A tyrosine set in a loop, between a proline and a glutamate, is the landmark of this site on the bacterial NGG1p interacting factor NIF3. Beside that loop lies a helical surface rich in alanine and leucine, with several acidic residues among them.

Target sequence: MYKLIFYVPIDACEIVKSAIFATGAGTLGNYSNCCWQVLGEAKFIPTGNANPYIGIANEPETVAEYRVEILCTELDIELAVAALLNTHPYEKPAFEVYHPEEKYFSLYTQAL

Starting sequence of the 72-residue minibinder: NRRKPQNPADSAAFAELIRRVHALAKQSREPNPDTRDVRRKAKELIRLFRELPKKPGVDMTISFLQRILAAH

Structure prediction before any mutation:
């Protein structure tokens, strides 16, 4: 099992999630489209060589974004990352993939 | 971070193509897959993904499909 974590602007969150779920990601036994998300703020300063869609070079910016977590099987993770990269509004979206220690997974994921 | 143009209809069409890739991946991992059908579907999906705008996610999907094709 893998955990896919990504950061997405509010207006793109459901579209990106839909594309990821279409790969089979977020399926846990008899539950589909499983995820966890939290609303937060992405903060950054674009540098002089940035080509920003949002903000002005060398000025602080704050963008409301969701942090989304989706559990993926080994089968789904590569295609889930591909779906994320293809649908995310940013050309270089922030994301991470973790491989948790399987013997410590919750009982509902182990019952699958 | 630079935001690319996005069309919601393109996202829905892409999601359908990804469902087909997922189904093919499952078929290819069956104990005795129909190798001719797996190869046919992989070639068709590679062609369809090559018609899409070139992006890292599209390139990853094509690479995945090529590995399926090489294994069968």
């Amino acid at each position: 099992m893998y955990k896919l974590i990504f950061y997405v602007p509010i207006d793109a969150c459901e579209i990106v999630k839909s594309a990821i779920f279409a790969t089979g990601a977020g399926t846990l036994g008899n539950y589909s489209n499983c995820c966890w998300q939290v609303l937060g703020e992405a903060k950054f300063i674009p540098t002089g060589n940035a080509n920003p869609y949002i903000g002005i070079a060398n000025e602080p910016e704050t963008v409301a974004e969701y942090r989304v977590e989706i559990l993926c099987t080994e089968l789904d993770i590569e295609l889930a990352v591909a779906a994320l990269l293809n649908t995310h509004p940013y050309e270089k979206p922030a994301f991470e993939v973790y491989h948790p220690e399987e013997k410590y997974f919750s009982l509902y994921t182990q019952a699958l | 971070n630079r935001r690319k143009p996005q069309n919601p209809a393109d996202s829905a069409a892409f999601a359908e193509l990804i469902r087909r890739v997922h189904a093919l991946a499952k078929q290819s991992r069956e104990p005795n897959p129909d190798t001719r059908d797996v190869r046919r579907k992989a070639k068709e999906l590679i062609r369809l993904f090559r018609e899409l705008p070139k992006k890292p996610g599209v390139d990853m999907t094509i690479s995945f499909l090529q590995r399926i094709l090489a294994a069968h």

The binder's N-terminal loop runs along that tyrosine, target Tyr90, and hydrogen-bonds to the nearby backbone. Binder helices 1 and 3 cover the target's helical surface, around Ala22 and Thr23 and from Leu75 to Thr87. Every structure and every effect on binding described here is predicted by computation, not measured. Each candidate carries substitutions in the binder and is compared with the current lead, initially the starting design.

## Candidate 1: Ala25Glu

Ala25Glu, in helix 1, leaves the modelled interaction about as strong as before. The alanine has no consistent partner, and the glutamate only grazes target Leu75. Nearby, binder His22 loses its hydrogen bond to target Asp76, with no evident net cost. The substitution is not kept.

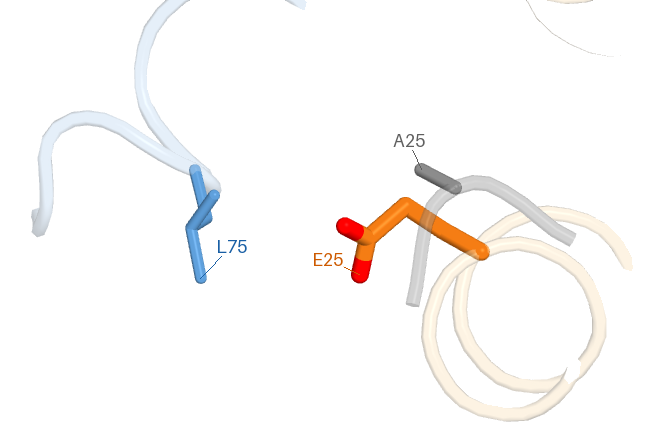
Ala25Glu beside target Leu75, with the old side chain in gray, the new one in orange and the target's residues in blue. In every panel, a dashed line is a polar contact in that particular model; some don't hold up in repeat predictions, and the text doesn't count them.

## Candidate 2: Arg3Glu

Reversing a charge in the N-terminal loop with Arg3Glu makes little difference to the modelled interaction. The arginine forms a salt bridge with target Asp11 and rests against Tyr53, Pro89 and Tyr90, whereas the glutamate merely brushes Tyr53. Binder Asn1 and Arg2 also lose hydrogen bonds, although Arg2 gains contact with target Phe44. The contacts do not explain why these losses cost so little, and the current lead stays.

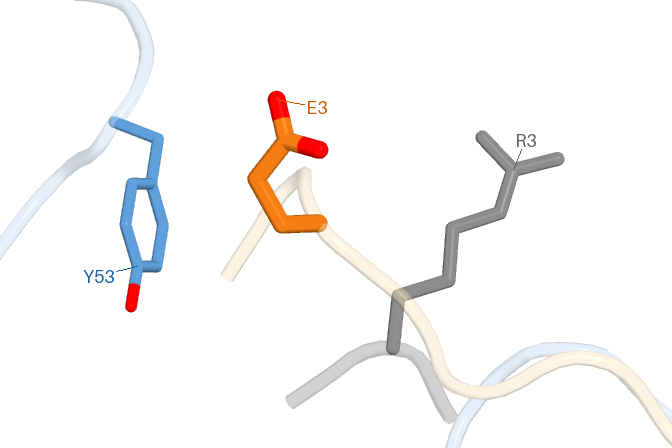
Arg3Glu near target Tyr53, with the old binder laid onto the new pose.

## Candidate 3: Asn1Leu

With Asn1Leu at the tip of the chain, the modelled interaction holds steady. The asparagine touches target Tyr90 and Lys92 and hydrogen-bonds to the Lys92 backbone. Leucine gives up that bond and lies against target Phe44 and Tyr90, plausibly an even trade of polar for hydrophobic contact. Asn1 remains.

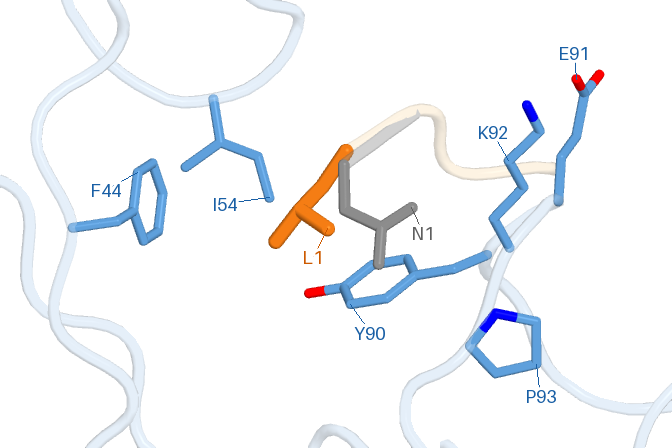
Asn1Leu among target residues including Phe44, Tyr90 and Lys92.

## Candidate 4: Lys4Trp

Lys4Trp, in the same loop, neither strengthens nor weakens the modelled interaction appreciably. The lysine hydrogen-bonds to the target backbone at Leu85, His88 and Pro89. Tryptophan instead leans on target Pro89 and Tyr90, while the pose shifts and binder Asn1 and Arg2 lose hydrogen bonds. Contact from the large ring may offset those losses, but the substitution is not carried forward.

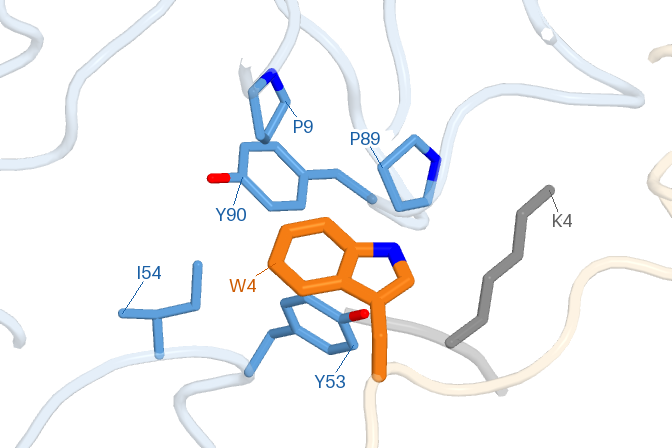
Lys4Trp with target residues including Pro89 and Tyr90, the old binder superimposed on the new pose.

## Candidate 5: Phe64Tyr

The modelled interaction is essentially unchanged by Phe64Tyr in helix 3. Phenylalanine lies against target Glu78 and Leu79, and tyrosine retains the Leu79 contact. An aromatic ring on that leucine seems sufficient, with no apparent benefit from the hydroxyl. The current lead keeps Phe64.

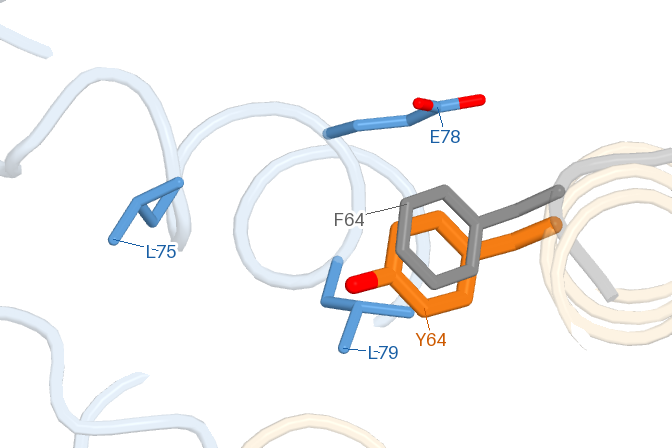
Phe64Tyr with target Leu75, Glu78 and Leu79.

## Candidate 6: Val21Tyr and Arg67Lys

Combining Val21Tyr in helix 1 with Arg67Lys in helix 3 makes the modelled interaction much weaker. In the current lead, Val21 meets target Leu79 and Arg67 forms a salt bridge with target Glu78. The candidate cannot be placed reliably, so its contacts are unknown. Tyrosine may crowd a space suited to valine, or the shorter lysine may pair less well with the glutamate, but neither effect is isolated. Both substitutions are dropped.

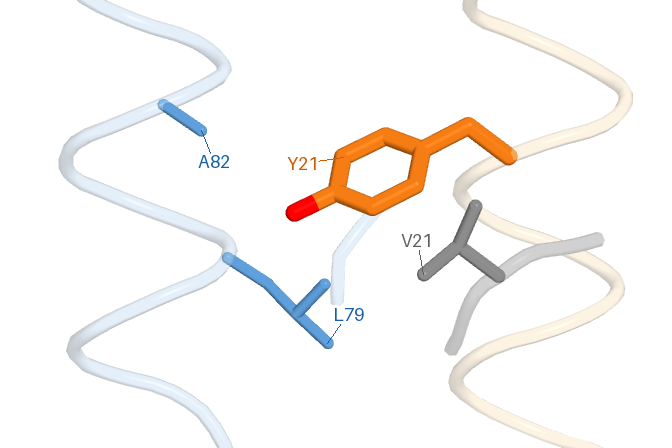
Val21Tyr with target Leu79 and Ala82.

## Candidate 7: Arg29Lys

Arg29Lys in helix 1 has no appreciable effect on the modelled interaction. Both side chains rest against target Leu75, and both offer a long aliphatic stem ending in a positive charge, which probably makes them interchangeable here. The starting design remains the current lead.

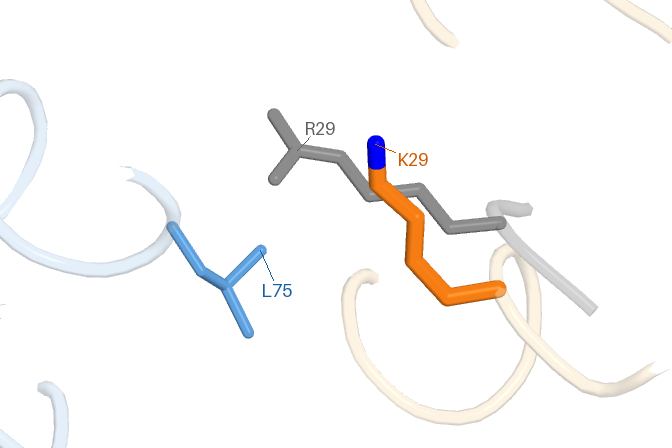
Arg29Lys next to target Leu75.

## Candidate 8: Lys55Asp and Phe64Leu

When Lys55Asp, in a loop, accompanies Phe64Leu, the modelled interaction gets weaker. Beforehand, Lys55 only skims target Asn86, while Phe64 covers target Glu78 and Leu79. Afterwards, the binder's placement is too uncertain to assign contacts. Losing the aromatic ring could be responsible, as could the charge reversal, and neither substitution is kept.

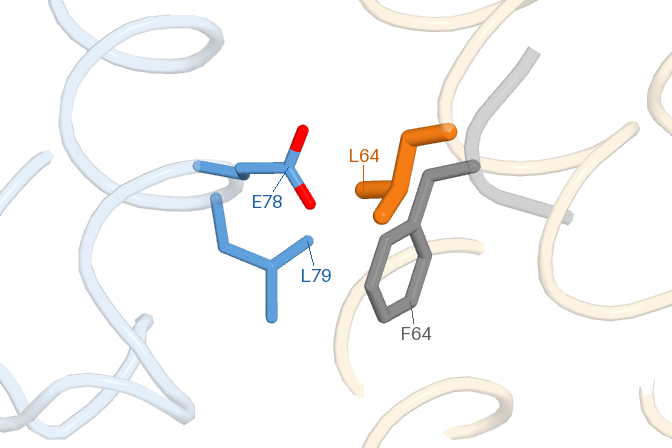
Phe64Leu with target Glu78 and Leu79.

## Candidate 9: Arg19Ala

Arg19Ala in helix 1 strengthens the modelled interaction. The arginine lies against target Ala22, but its replacement makes no lasting contact, so the benefit is probably indirect. Binder His22 now reaches target Ala22, and binder Lys4 gains target Tyr90 and Glu91, while helix 1 gives up some contacts with target Thr23 and Thr87.

One reading is that removing a long, charged side chain from a small nonpolar patch lets the binder settle more comfortably. This candidate becomes the current lead.

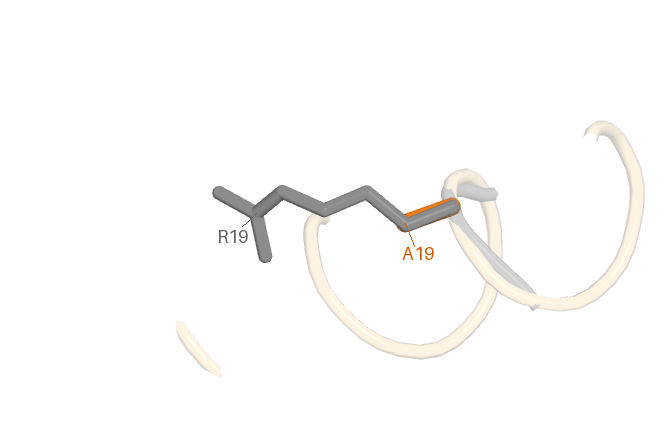
Arg19Ala with the old binder laid onto the new pose and no target residue near enough to be drawn.

## Candidate 10: Arg3Glu

Arg3Glu, now made alongside the retained Arg19Ala, weakens the modelled interaction. Here the arginine touches target Pro9 and Tyr90 and pairs with Asp11, while the glutamate finds no stable partner. Binder Arg2 also loses its backbone hydrogen bond to target Glu91, and binder Lys4 loses its bonds to target Leu85 and His88.

The same substitution is neutral in candidate 2, where the Lys4 bonds survive. Its cost may therefore depend on how much of the loop lets go along with the salt bridge. Arg3 stays.

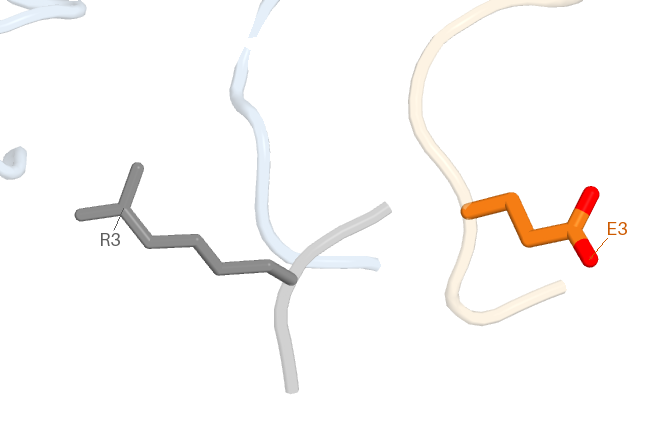
Arg3Glu with the old binder superimposed on the new pose and no target residue within drawing range.

## Candidate 11: Ser11Ile and Lys26Val

Together, Ser11Ile and Lys26Val in helix 1 make the modelled interaction much stronger. Neither original residue has a regular partner. The new isoleucine lightly touches target Ile15 and Thr87, and the valine just reaches target Leu75. Elsewhere, binder Gln6 gains hydrogen bonds to the target backbone at Thr87 and His88, and binder Phe14 meets target Ala83. Binder His22 leaves target Ala22, and binder Arg29 loses its polar links to target Leu75 and Asp76.

The direct contacts are modest for so large a gain, which suggests that the nonpolar side chains help reseat the helix and loop. Their separate contributions are unknown, and both pass into the current lead.

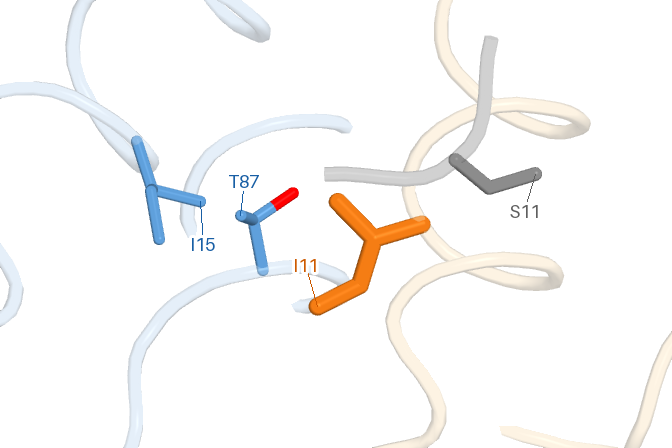
Ser11Ile with target Ile15 and Thr87, the old binder laid onto the new pose.

## Candidate 12: Ala25His and Gly57Phe

Ala25His in helix 1 and Gly57Phe in helix 3 give a far weaker modelled interaction. In the current lead, Ala25 sits against target Leu75, and Gly57 lies just within reach of target Ala82, Leu85 and Asn86. No dependable arrangement emerges for the candidate. A phenyl ring may not fit where glycine lets the helices approach closely, though the histidine could also contribute. The pair is set aside.

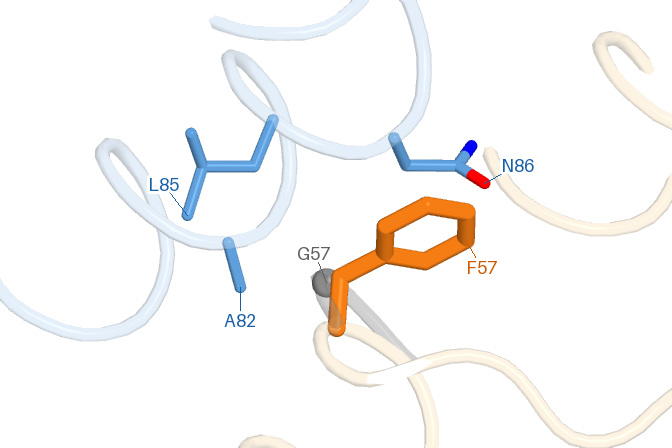
Gly57Phe with target Ala82, Leu85 and Asn86.

## Candidate 13: Ala25Met

After Ala25Met, the modelled interaction stays about level. Methionine contacts target Leu75 just as alanine does, and its extra length finds no further partner. The position seems to accommodate a longer, flexible side chain without rewarding it, and Ala25 remains.

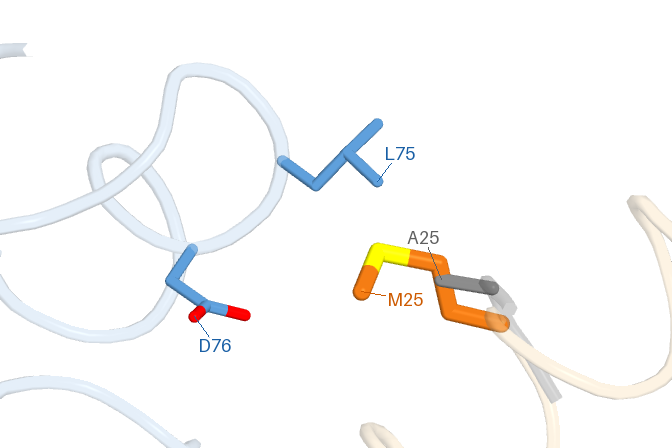
Ala25Met beside target Leu75 and Asp76.

## Candidate 14: Ala15Ile

With Ala15Ile in helix 1, the modelled interaction gets stronger. The binder's alanine only skims target Ala19 and Ala22, whereas isoleucine sits squarely against target Ala19. A larger hydrophobic side chain plausibly fills the space above that small residue, outweighing the lost contact between binder Ala25 and target Leu75. The substitution joins the current lead.

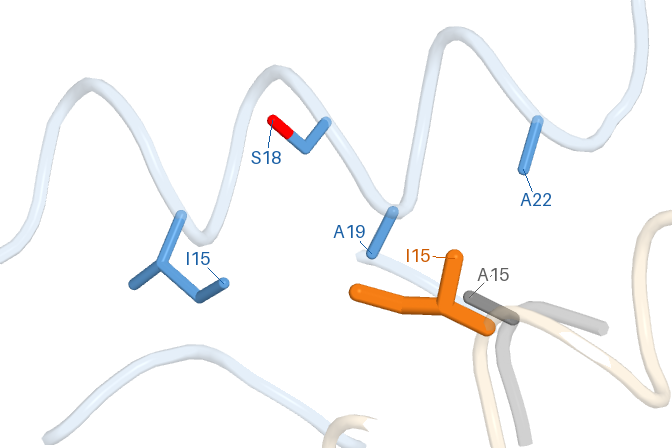
Binder Ala15Ile with target Ile15, Ser18, Ala19 and Ala22.

## Candidate 15: His22Trp and Arg29Val

His22Trp and Arg29Val, both in helix 1, leave the modelled interaction much as it is. Histidine touches target Thr23 and Gly24 and hydrogen-bonds to the Thr23 backbone and to Asp76. Tryptophan exchanges those bonds for broader contact extending to target Leu75, which valine also touches, as the arginine does. Binder Ala25 regains target Leu75, while binder Ile18 loses target Ala22. The gains and losses may cancel, and neither substitution is adopted.

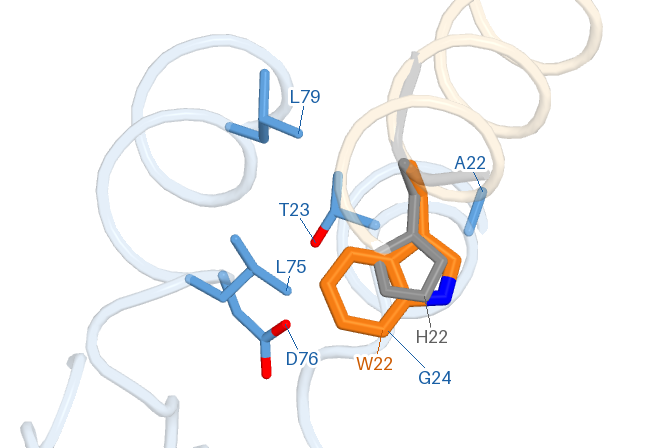
His22Trp among target residues including Thr23, Gly24, Leu75 and Asp76.

## Candidate 16: Gly57Ala

Gly57Ala brings no real change in the modelled interaction. The added methyl group firms up glycine's marginal contacts with target Ala82, Leu85 and Asn86. Binder Met60 also gains target Leu85, and binder Arg2 reaches target Asn51. There appears to be room for a small side chain, but extra contact does not guarantee stronger predicted binding. Gly57 is retained.

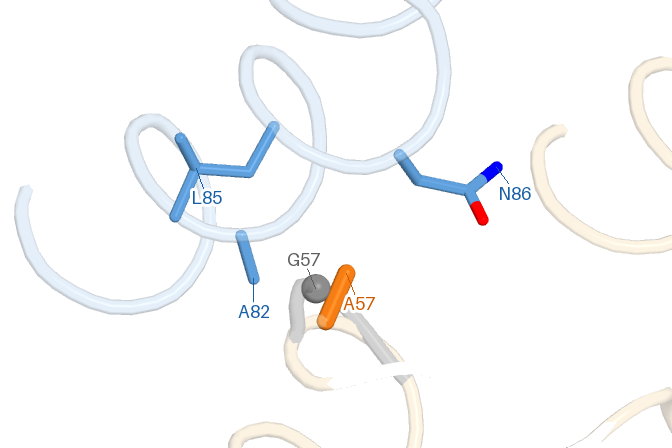
Gly57Ala with target Ala82, Leu85 and Asn86.

## Candidate 17: Phe64Met

Phe64Met results in a weaker modelled interaction. Methionine keeps the contact with target Leu79 but not with Glu78. Farther away, binder Lys4 loses a hydrogen bond to the target Asn86 backbone, and binder Phe14 gains target Thr87. Tyrosine also gives up Glu78, without penalty, in candidate 5, so the likelier cause is the loss of a flat, rigid ring against Leu79. The current lead stands.

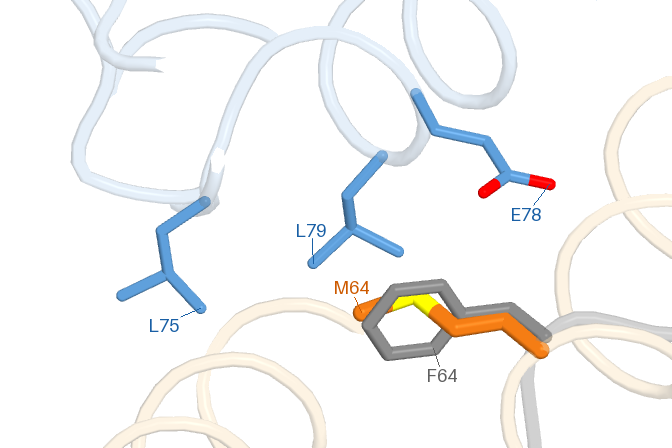
Phe64Met with target Leu75, Glu78 and Leu79.

## The top-ranked design

Candidate 14 ranks highest, carrying Ser11Ile, Ala15Ile, Arg19Ala and Lys26Val. Its modelled interaction is much stronger than that of the starting design, and its interface is predicted with confidence.

Final sequence: NRRKPQNPADIAAFIELIARVHALAVQSREPNPDTRDVRRKAKELIRLFRELPKKPGVDMTISFLQRILAAH

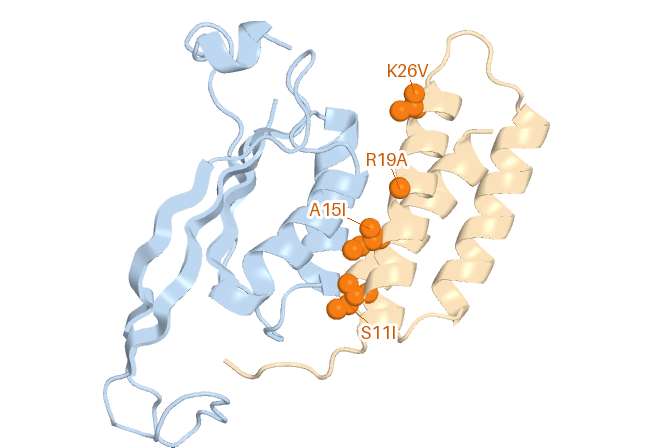
The whole final complex, with the target in pale blue, the binder in pale orange and the side chains that differ from the start as orange spheres.

## What this target asks of a binder

The predictions favor a largely nonpolar face on helix 1. Binder Ile11, Ile15 and Ile18 cover target Ile15, Ala19, Ala22 and Thr23, while binder Phe14 meets target Ala83 and Asn86, and binder Val21 meets target Leu79. Isoleucine is preferred to alanine at binder position 15, and alanine to arginine at 19, whereas Ile11 and Val26 are supported only as a pair. Binder His22 supplies hydrogen bonds to target Thr23 and Asp76, though positions 22, 25 and 29 all tolerate some variation.

On helix 3, the models favor an aromatic ring at position 64 against target Leu79 and accept glycine or alanine at 57. Binder Met60 covers target Val81 and Ala82, and binder Arg67 pairs with target Glu78. In the N-terminal loop, the favored design keeps Arg3 opposite target Asp11, with binder Asn1, Arg2, Lys4 and Gln6 bonding to the target backbone around Tyr90.

The predictions argue against methionine at binder position 64 and, once Arg19Ala is present, glutamate at 3. They also suggest caution with leucine at 64 and with bulky rings at 21 or 57, although each of those appears only alongside a second substitution.